Mutating a minibinder against an Aspergillus But2 domain protein

The target is the ubiquitin 3 binding protein But2 C-terminal domain-containing protein from Aspergillus.

Target sequence: MFNPRALDSNNPHNHFPGPRFAVNREGDDQKVKSVITFQPLMNREKTCTVAIKIPAMLEGQYAHGLTTMEVWTVDRSETPTWDNQPHKDQSVGKATFPTWEVQQGWLQRFMPLDCEEQMSYMVELSYPKGGGNIILWNQLMGKQGAPPIGWRILQGGC

Starting binder: SVREREEAPLRVLARIRRTYFYADIRSDDDREKRRALRILHRLNRIDAGVRRIFKPLKERFDN

Modelled complex:
Amino acid sequence: MFNPRALDSNNPHNHFPGPRFAVNREGDDQKVKSVITFQPLMNREKTCTVAIKIPAMLEGQYAHGLTTMEVWTVDRSETPTWDNQPHKDQSVGKATFPTWEVQQGWLQRFMPLDCEEQMSYMVELSYPKGGGNIILWNQLMGKQGAPPIGWRILQGGC
Amino acid sequence: SVREREEAPLRVLARIRRTYFYADIRSDDDREKRRALRILHRLNRIDAGVRRIFKPLKERFDN
């Protein structure tokens, strides 16, 4: 239901599968982007919203520099690589990933779209330009006593 | 130059950060990934210390 793949400009014919989400920009140059694919449950929900859960505790994640992300819908690609990136179609929004511990976690939602059997997104760093990087270990299910973290698809009116 | 003295330690940290960032994403060994992530967190604390140690340009020239 969830398949993150990091595209690395220094390994342009491969990708690095999850559970890590990663982006990297060195100076003004994108060096790593991530493609994230969801398979929403086929129920009667019309609307799907990609979102990221940022926890209050920053365990299992790292960010430094200028970390405003932009999230794009992309064409379906089974084996995306840096040299064969899926085509960006529509921006669903921007968010700045925290570089500090946050006092209270939150769920950042992006633009809702009609649900499809497979929904793919690409995440890269956006303005302002400058060096920045993010690593996040996605957990769709929380550990005992802990809520899930990272990228997810919300179905319905959420 | 004063600018070079302030930026040289940050450039060293950036190089080390790059090394461990890529160690985290490219490795298929979870132990290596966790170690790289811990080092990256330490680098953020060191980066904050380096920036705090270097005073504004005007103040340093007046000393």
């Amino acid at each position: 239901m969830f398949n993150p793949r990091a595209l690395d400009s220094n390994n342009p014919h491969n990708h690095f599968p999850g559970p890590r989400f990663a982006v990297n920009r060195e100076g003004d140059d994108q060096k790593v982007k991530s493609v994230i694919t969801f398979q929403p449950l086929m129920n009667r929900e019309k609307t799907c919203t990609v979102a990221i859960k940022i926890p209050a505790m920053l365990e299992g994640q790292y960010a430094h520099g200028l970390t405003t992300m932009e999230v794009w819908t992309v064409d379906r690609s089974e084996t995306p690589t840096w040299d064969n990136q899926p085509h960006k179609d529509q921006s669903v929004g921007k968010a700045t990933f925290p570089t500090w511990e946050v006092q209270q976690g939150w769920l950042q939602r992006f633009m809702p779209l009609d649900c499809e059997e497979q929904m793919s997104y690409m995440v890269e760093l956006s303005y302002p330009k400058g060096g920045g990087n993010i690593i996040l270990w996605n957990q769709l299910m929380g550990k005992q006593g802990a809520p899930p973290i990272g990228w997810r698809i919300l179905q319905g009116g959420c | 130059s004063v600018r070079e003295r302030e930026e040289a330690p940050l450039r060293v940290l950036a190089r080390i950060r790059r090394t461990y960032f890529y160690a985290d994403i490219r490795s298929d060994d979870d132990r290596e990934k966790r170690r790289a992530l811990r080092i990256l967190h330490r680098l953020n604390r060191i980066d904050a210390g380096v920036r705090r140690i270097f005073k504004p340009l005007k103040e340093r020239f007046d000393n």

Every structure and binding outcome here is computed, not measured.

Step 1. The template, meaning the best design so far, is at first the starting binder. Its N44, in helix 2, rests against the target's Y62 and hydrogen-bonds to the backbone of target A63. What does N44L do?

Result: The mutation is predicted to be severely damaging, and the variant has no reliable binding pose. Leucine is similar in size but has no amide, so the lost hydrogen bond is a likely cause.

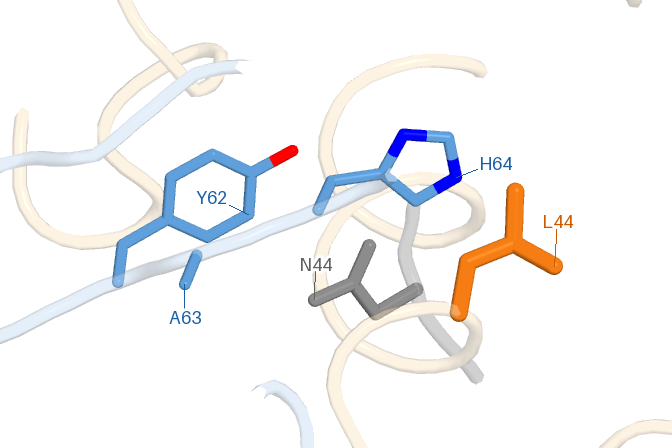
N44L overlaid on the template's pose near target Y62, A63 and H64, with the old side chain gray, the new one orange and target residues blue. In every panel, a dashed line is a polar contact in that particular model; some don't hold up in repeat predictions, and the text doesn't count them.

Step 2. How does N44S, a smaller polar replacement for the same asparagine, fare?

Result: Heavy damage is predicted, again without a trustworthy pose. Serine can hydrogen-bond, but it may be too short to reach the target's A63 backbone while covering Y62.

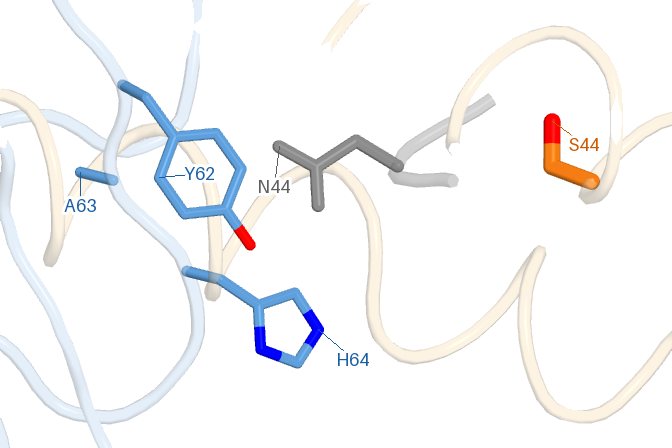
N44S overlaid on the template's pose near target Y62, A63 and H64.

Step 3. In helix 1, R17 touches the target's Y62 and H64, F21 lies on its N24, N133 and I135, and D24 contacts its I135 and forms a salt bridge with its R20. Binder D30 only grazes target W137. What follows from R17S/F21Q/D24H/D30M?

Result: The set is predicted to be highly damaging, and the binder cannot be placed with confidence. Losing both a long arginine and an aromatic ring could strip much of the contact from helix 1, but no single mutation can be blamed.

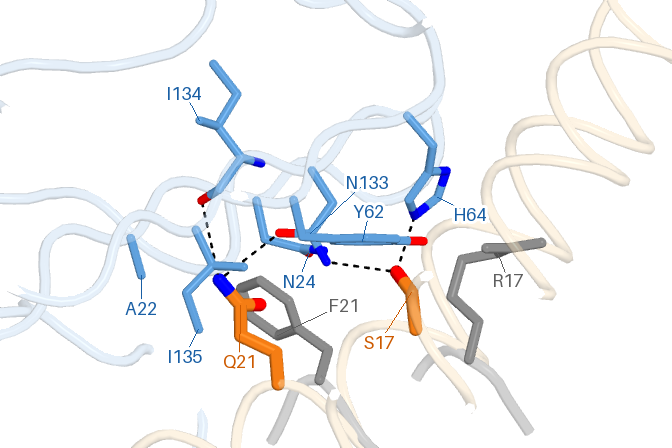
F21Q and R17S, with target residues including N24, Y62, H64 and I135.

Step 4. Binder R18, in helix 1, lies against the target's E26 and forms a salt bridge with it. What happens with R18F?

Result: This is predicted to be very damaging and yields no dependable pose. A nonpolar ring probably makes a poor neighbor for a carboxylate that previously had a positive partner.

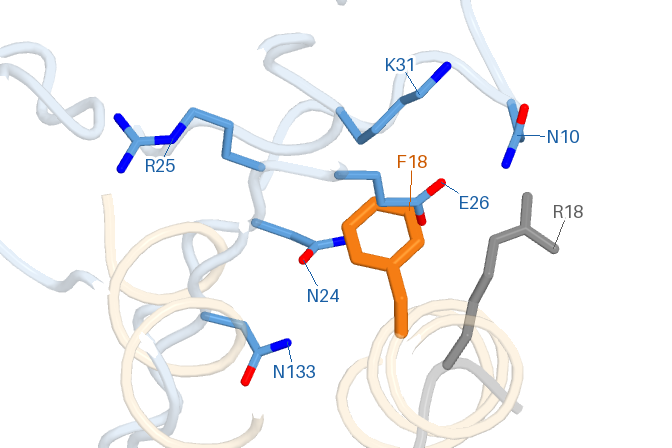
R18F overlaid on the template's pose, with target residues including N24, E26 and K31.

Step 5. Binder D24 touches the target's I135 and pairs with the charge of its R20. What is the effect of D24W?

Result: The mutation is predicted to be strongly advantageous and enters the template. W24 gives up the salt bridge but packs against the target's R20, F21, I135 and W137. Next door, binder I25 gains contact with target F16 and A22, plus a backbone hydrogen bond to R20. The broad indole seems to fill a largely hydrophobic site that aspartate left mostly uncovered.

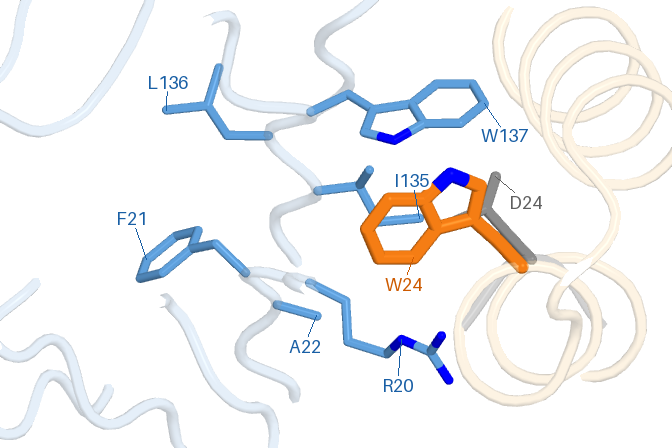
D24W, with target residues including R20, F21, I135 and W137.

Step 6. Binder Y22 touches the target's D8 and V32 and hydrogen-bonds to its N24. In helix 2, K33 lies on target W137 near the like-charged R20, L37 covers target G60, I135 and W137, and N44 bonds to the A63 backbone. How does Y22N/K33D/L37M/N44H compare?

Result: The combination is predicted to be badly damaging, with no credible pose. Replacing N44 may be enough, given steps 1 and 2, though any of the four could contribute.

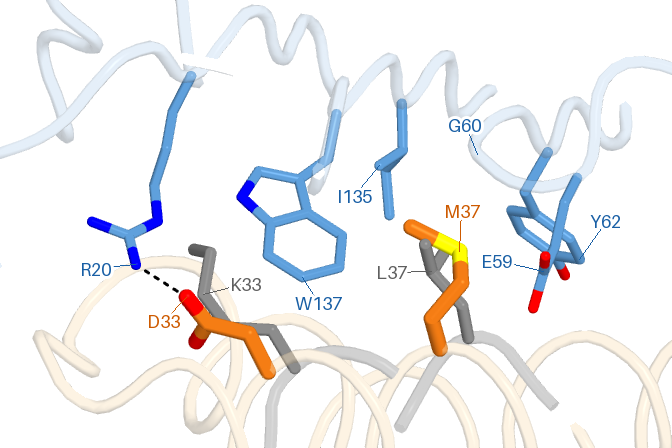
L37M and K33D, with target residues including R20, G60, I135 and W137.

Step 7. K33F alone replaces the binder lysine that sits on the target's W137, close to its positively charged R20. What is the outcome?

Result: Although it removes a possible repulsion, K33F is predicted to be severely damaging. F33 packs against target R20 and W137, while binder W24, D28 and L37 each lose an interaction. The ring may crowd its neighbors, but the contacts do not clearly explain so large a drop.

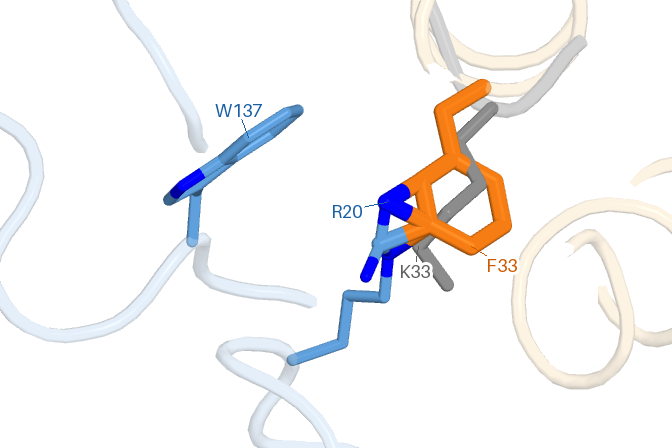
K33F beside target R20 and W137.

Step 8. Binder R17 hydrogen-bonds to the target's Y62 and H64, I25 packs against its F16, A22 and V32, and R26 forms a salt bridge with its D8. Binder H41 touches target E59 and Y62 and bonds to the Q61 backbone. What comes of R17V/I25V/R26L/H41I?

Result: Major damage is predicted, and the pose becomes uncertain. Three polar side chains turn nonpolar, so lost hydrogen bonds and charge pairing are plausible causes that cannot be separated here.

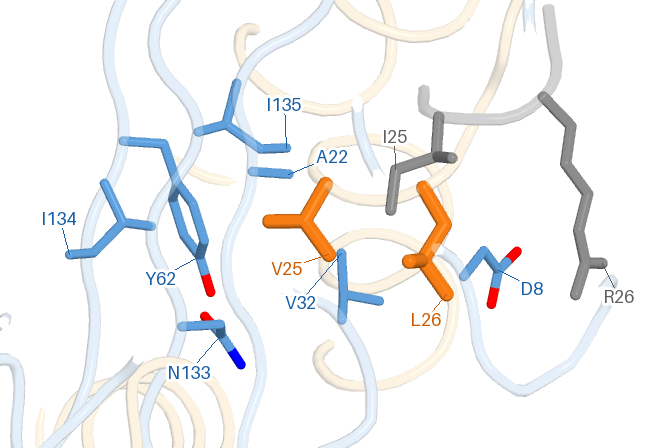
I25V and R26L overlaid on the template's pose, with target residues including D8, A22 and V32.

Step 9. D28, in the binder's loop between the helices, forms a salt bridge with the target's R20. How does D28Q fare?

Result: It is predicted to be tolerated, scoring about level with the template, and is not carried forward. Q28 touches target P17 instead, which suggests that the salt bridge is dispensable.

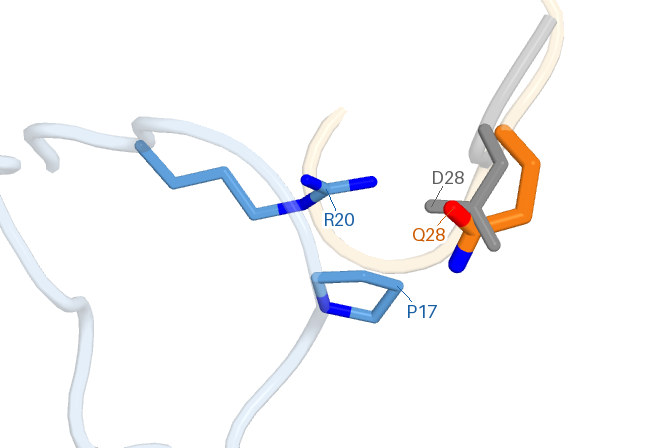
D28Q with target P17 and R20.

Step 10. Binder R34, in helix 2, leans on the target's W137. What does R34K do?

Result: The prediction is essentially unchanged, so the mutation is tolerated but not kept. K34 still touches target W137, probably because either long side chain can lie along the ring.

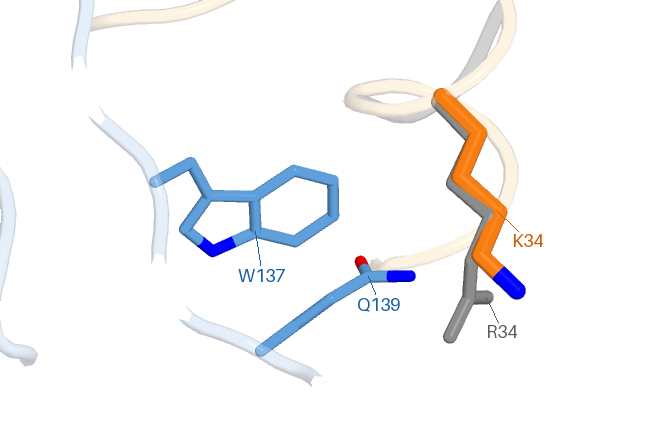
R34K with target W137 and Q139.

Step 11. Binder I25 contacts the target's F16, A22 and V32. In helix 2, D30 touches target W137, L37 covers its G60, I135 and W137, and L40 meets its Y62. What about I25L/D30W/L37A/L40A?

Result: Together they are predicted to be highly damaging. L25 packs against target D8 and F16, W30 reaches G60 and W137, and A40 still touches Y62, but A37 only brushes Q61. Uncovering the target's I135 and W137 at position 37 may account for the loss, though this is not isolated.

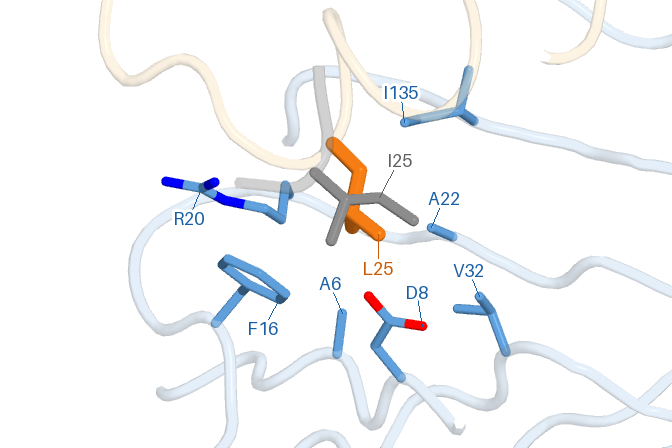
I25L, with target residues including D8, F16, A22 and V32.

Step 12. D30N removes the charge from the binder aspartate that touches the target's W137. What follows?

Result: The mutation is predicted to be tolerated, with no clear gain or loss, and the template stays as it is. N30 makes the same contact, so the charge appears to matter little.

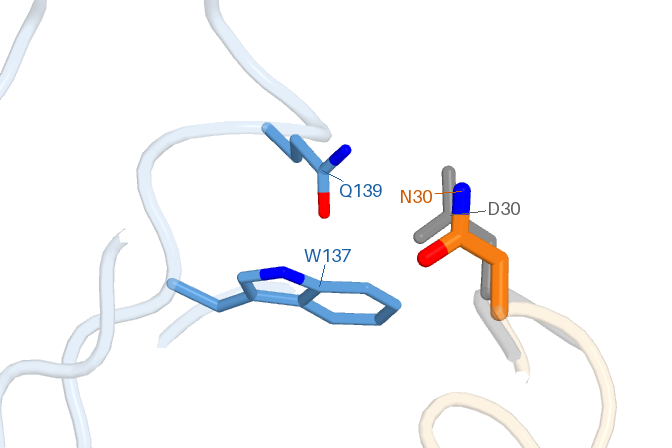
D30N with target W137 and Q139.

Step 13. Binder H41, in helix 2, rests on the target's E59 and Y62 and hydrogen-bonds to its Q61 backbone. What is the effect of H41K?

Result: H41K is predicted to be advantageous and joins the template. K41 hydrogen-bonds to the backbone of target L58, E59 and Q61, while binder N44 and D47 gain interactions with target H64. Lysine's flexible reach and amino group probably suit this cluster of backbone carbonyls better than a rigid ring does.

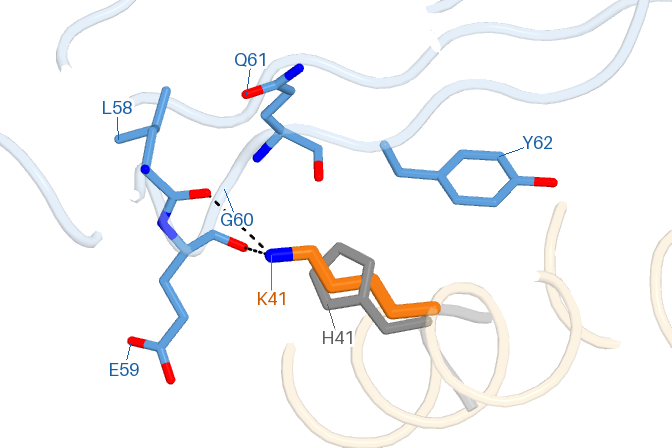
H41K with target L58, E59, G60, Q61 and Y62.

Step 14. Binder P9, in helix 1, has no lasting target contact. I25 touches the target's F16, A22 and V32, L37 its Y62, I135 and W137, and D47, in helix 2, its H64. How does P9V/I25L/L37I/D47E compare?

Result: The set is predicted to be advantageous, and all four are carried forward. L25 packs against target D8, F16, R20 and V32, I37 covers G60, I135 and W137, and E47 adds a hydrogen bond to H64. V9 stays off the target but might steady the helix, and glutamate's extra length may help it reach. None can take sole credit, and I25L also appeared in the damaging set of step 11.

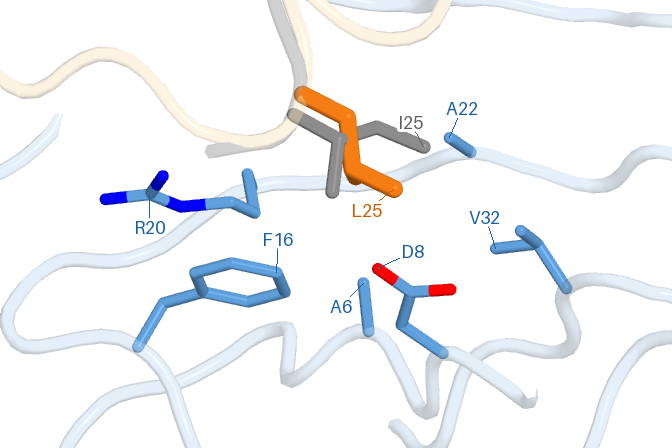
I25L, with target residues including D8, F16, R20 and V32.

Step 15. Binder R18 pairs with the target's E26, and Y22 hydrogen-bonds to its N24 and E26 while touching V32. Binder K33 lies on target W137, and E47 bonds to H64. What happens with R18D/Y22A/K33E/E47Q?

Result: A severely damaging effect is predicted. D18 puts a negative charge beside target E26 and A22 loses stable contact, whereas E33 and Q47 keep their partners. The two helix 1 mutations are therefore the likelier causes, consistent with step 4.

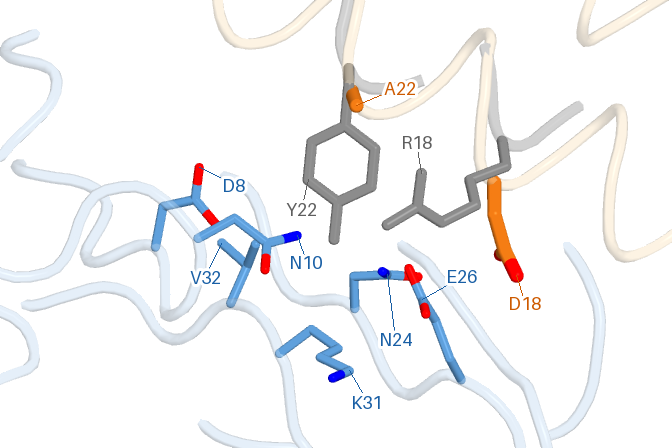
Y22A and R18D, with target residues including N24, E26 and V32.

Step 16. Binder R18, R26 and R34 now form salt bridges with the target's E26, D8 and E59, respectively, and E47 bonds to its H64. What does R18K/R26P/R34K/E47R do?

Result: This combination is predicted to be very damaging. K18 keeps its salt bridge, but P26 retains only contact with target F16, K34 has no steady partner, and R47 hardly reaches H64. Proline may also distort the end of helix 1. R34K was tolerated on an earlier template, but the blame here cannot be apportioned.

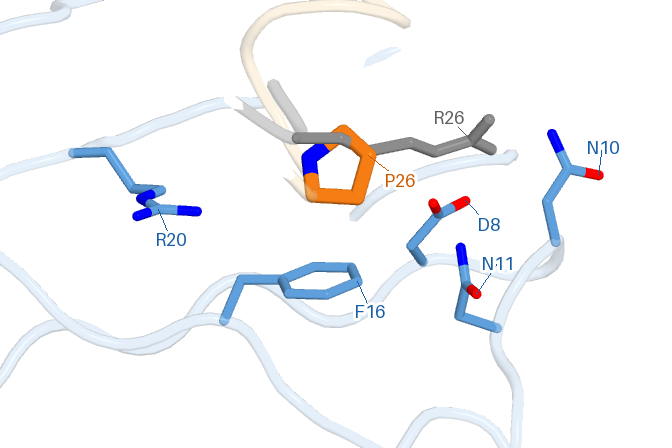
R26P, with target residues including D8, F16 and R20.

Step 17. Binder W24 packs against the target's R20, I135 and W137. How does W24K fare?

Result: The mutation is predicted to be heavily damaging. K24 still touches target I135 and W137, but it loses R20, as do binder L25 and S27. Lysine lacks the ring's breadth and may repel the arginine. With aspartate also inferior here, a large aromatic surface seems to matter more than either charge.

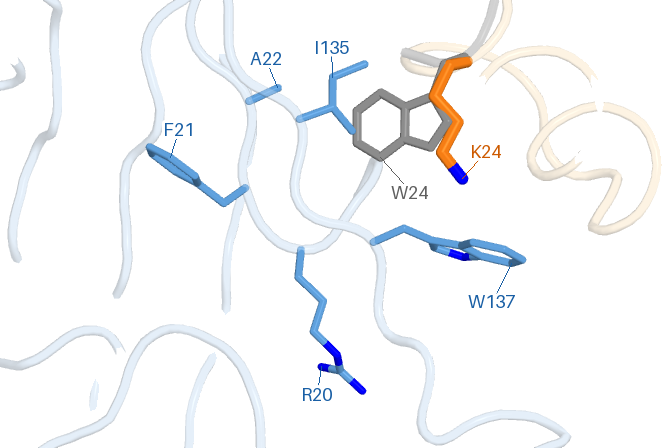
W24K, with target residues including R20, I135 and W137.

The best design overall is the template from step 14, which carries P9V/D24W/I25L/L37I/H41K/D47E. It has a confidently modelled interface and is predicted to bind far better than the starting binder.

Final binder: SVREREEAVLRVLARIRRTYFYAWLRSDDDREKRRAIRILKRLNRIEAGVRRIFKPLKERFDN

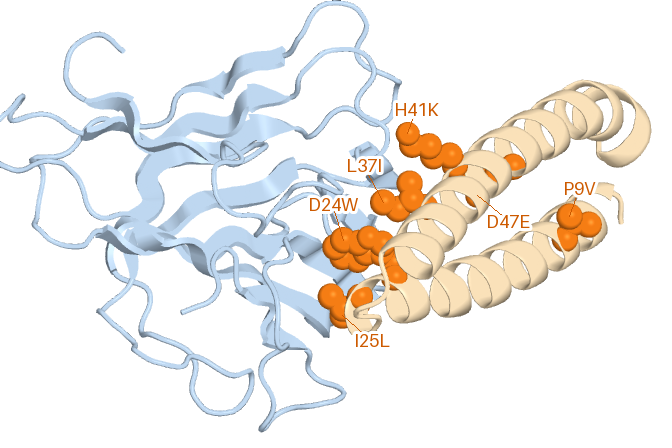
The final complex, with the target pale blue, the binder pale orange and side chains that differ from the start as orange spheres.

For this target, the predictions favor a hydrophobic center with well-matched polar edges. The clearest gain comes from tryptophan at binder position 24, against the target's R20, I135 and W137. Binder F21, L25 and I37 surround it, although their roles are inferred from contacts and combined mutations.

At the edges, the predictions favor a positive residue at binder position 18 for target E26, lysine at 41 for the target backbone around L58 to Q61, and asparagine at 44 for the A63 backbone. Binder R17, Y22, R26 and E47 add polar contacts that were never tested singly, while positions 28, 30 and 34 each tolerated a conservative mutation on an earlier template. The mutations to avoid are phenylalanine at 18 or 33, a charged residue in place of W24, leucine or serine at 44, and probably shrinking the side chains that cover the hydrophobic center.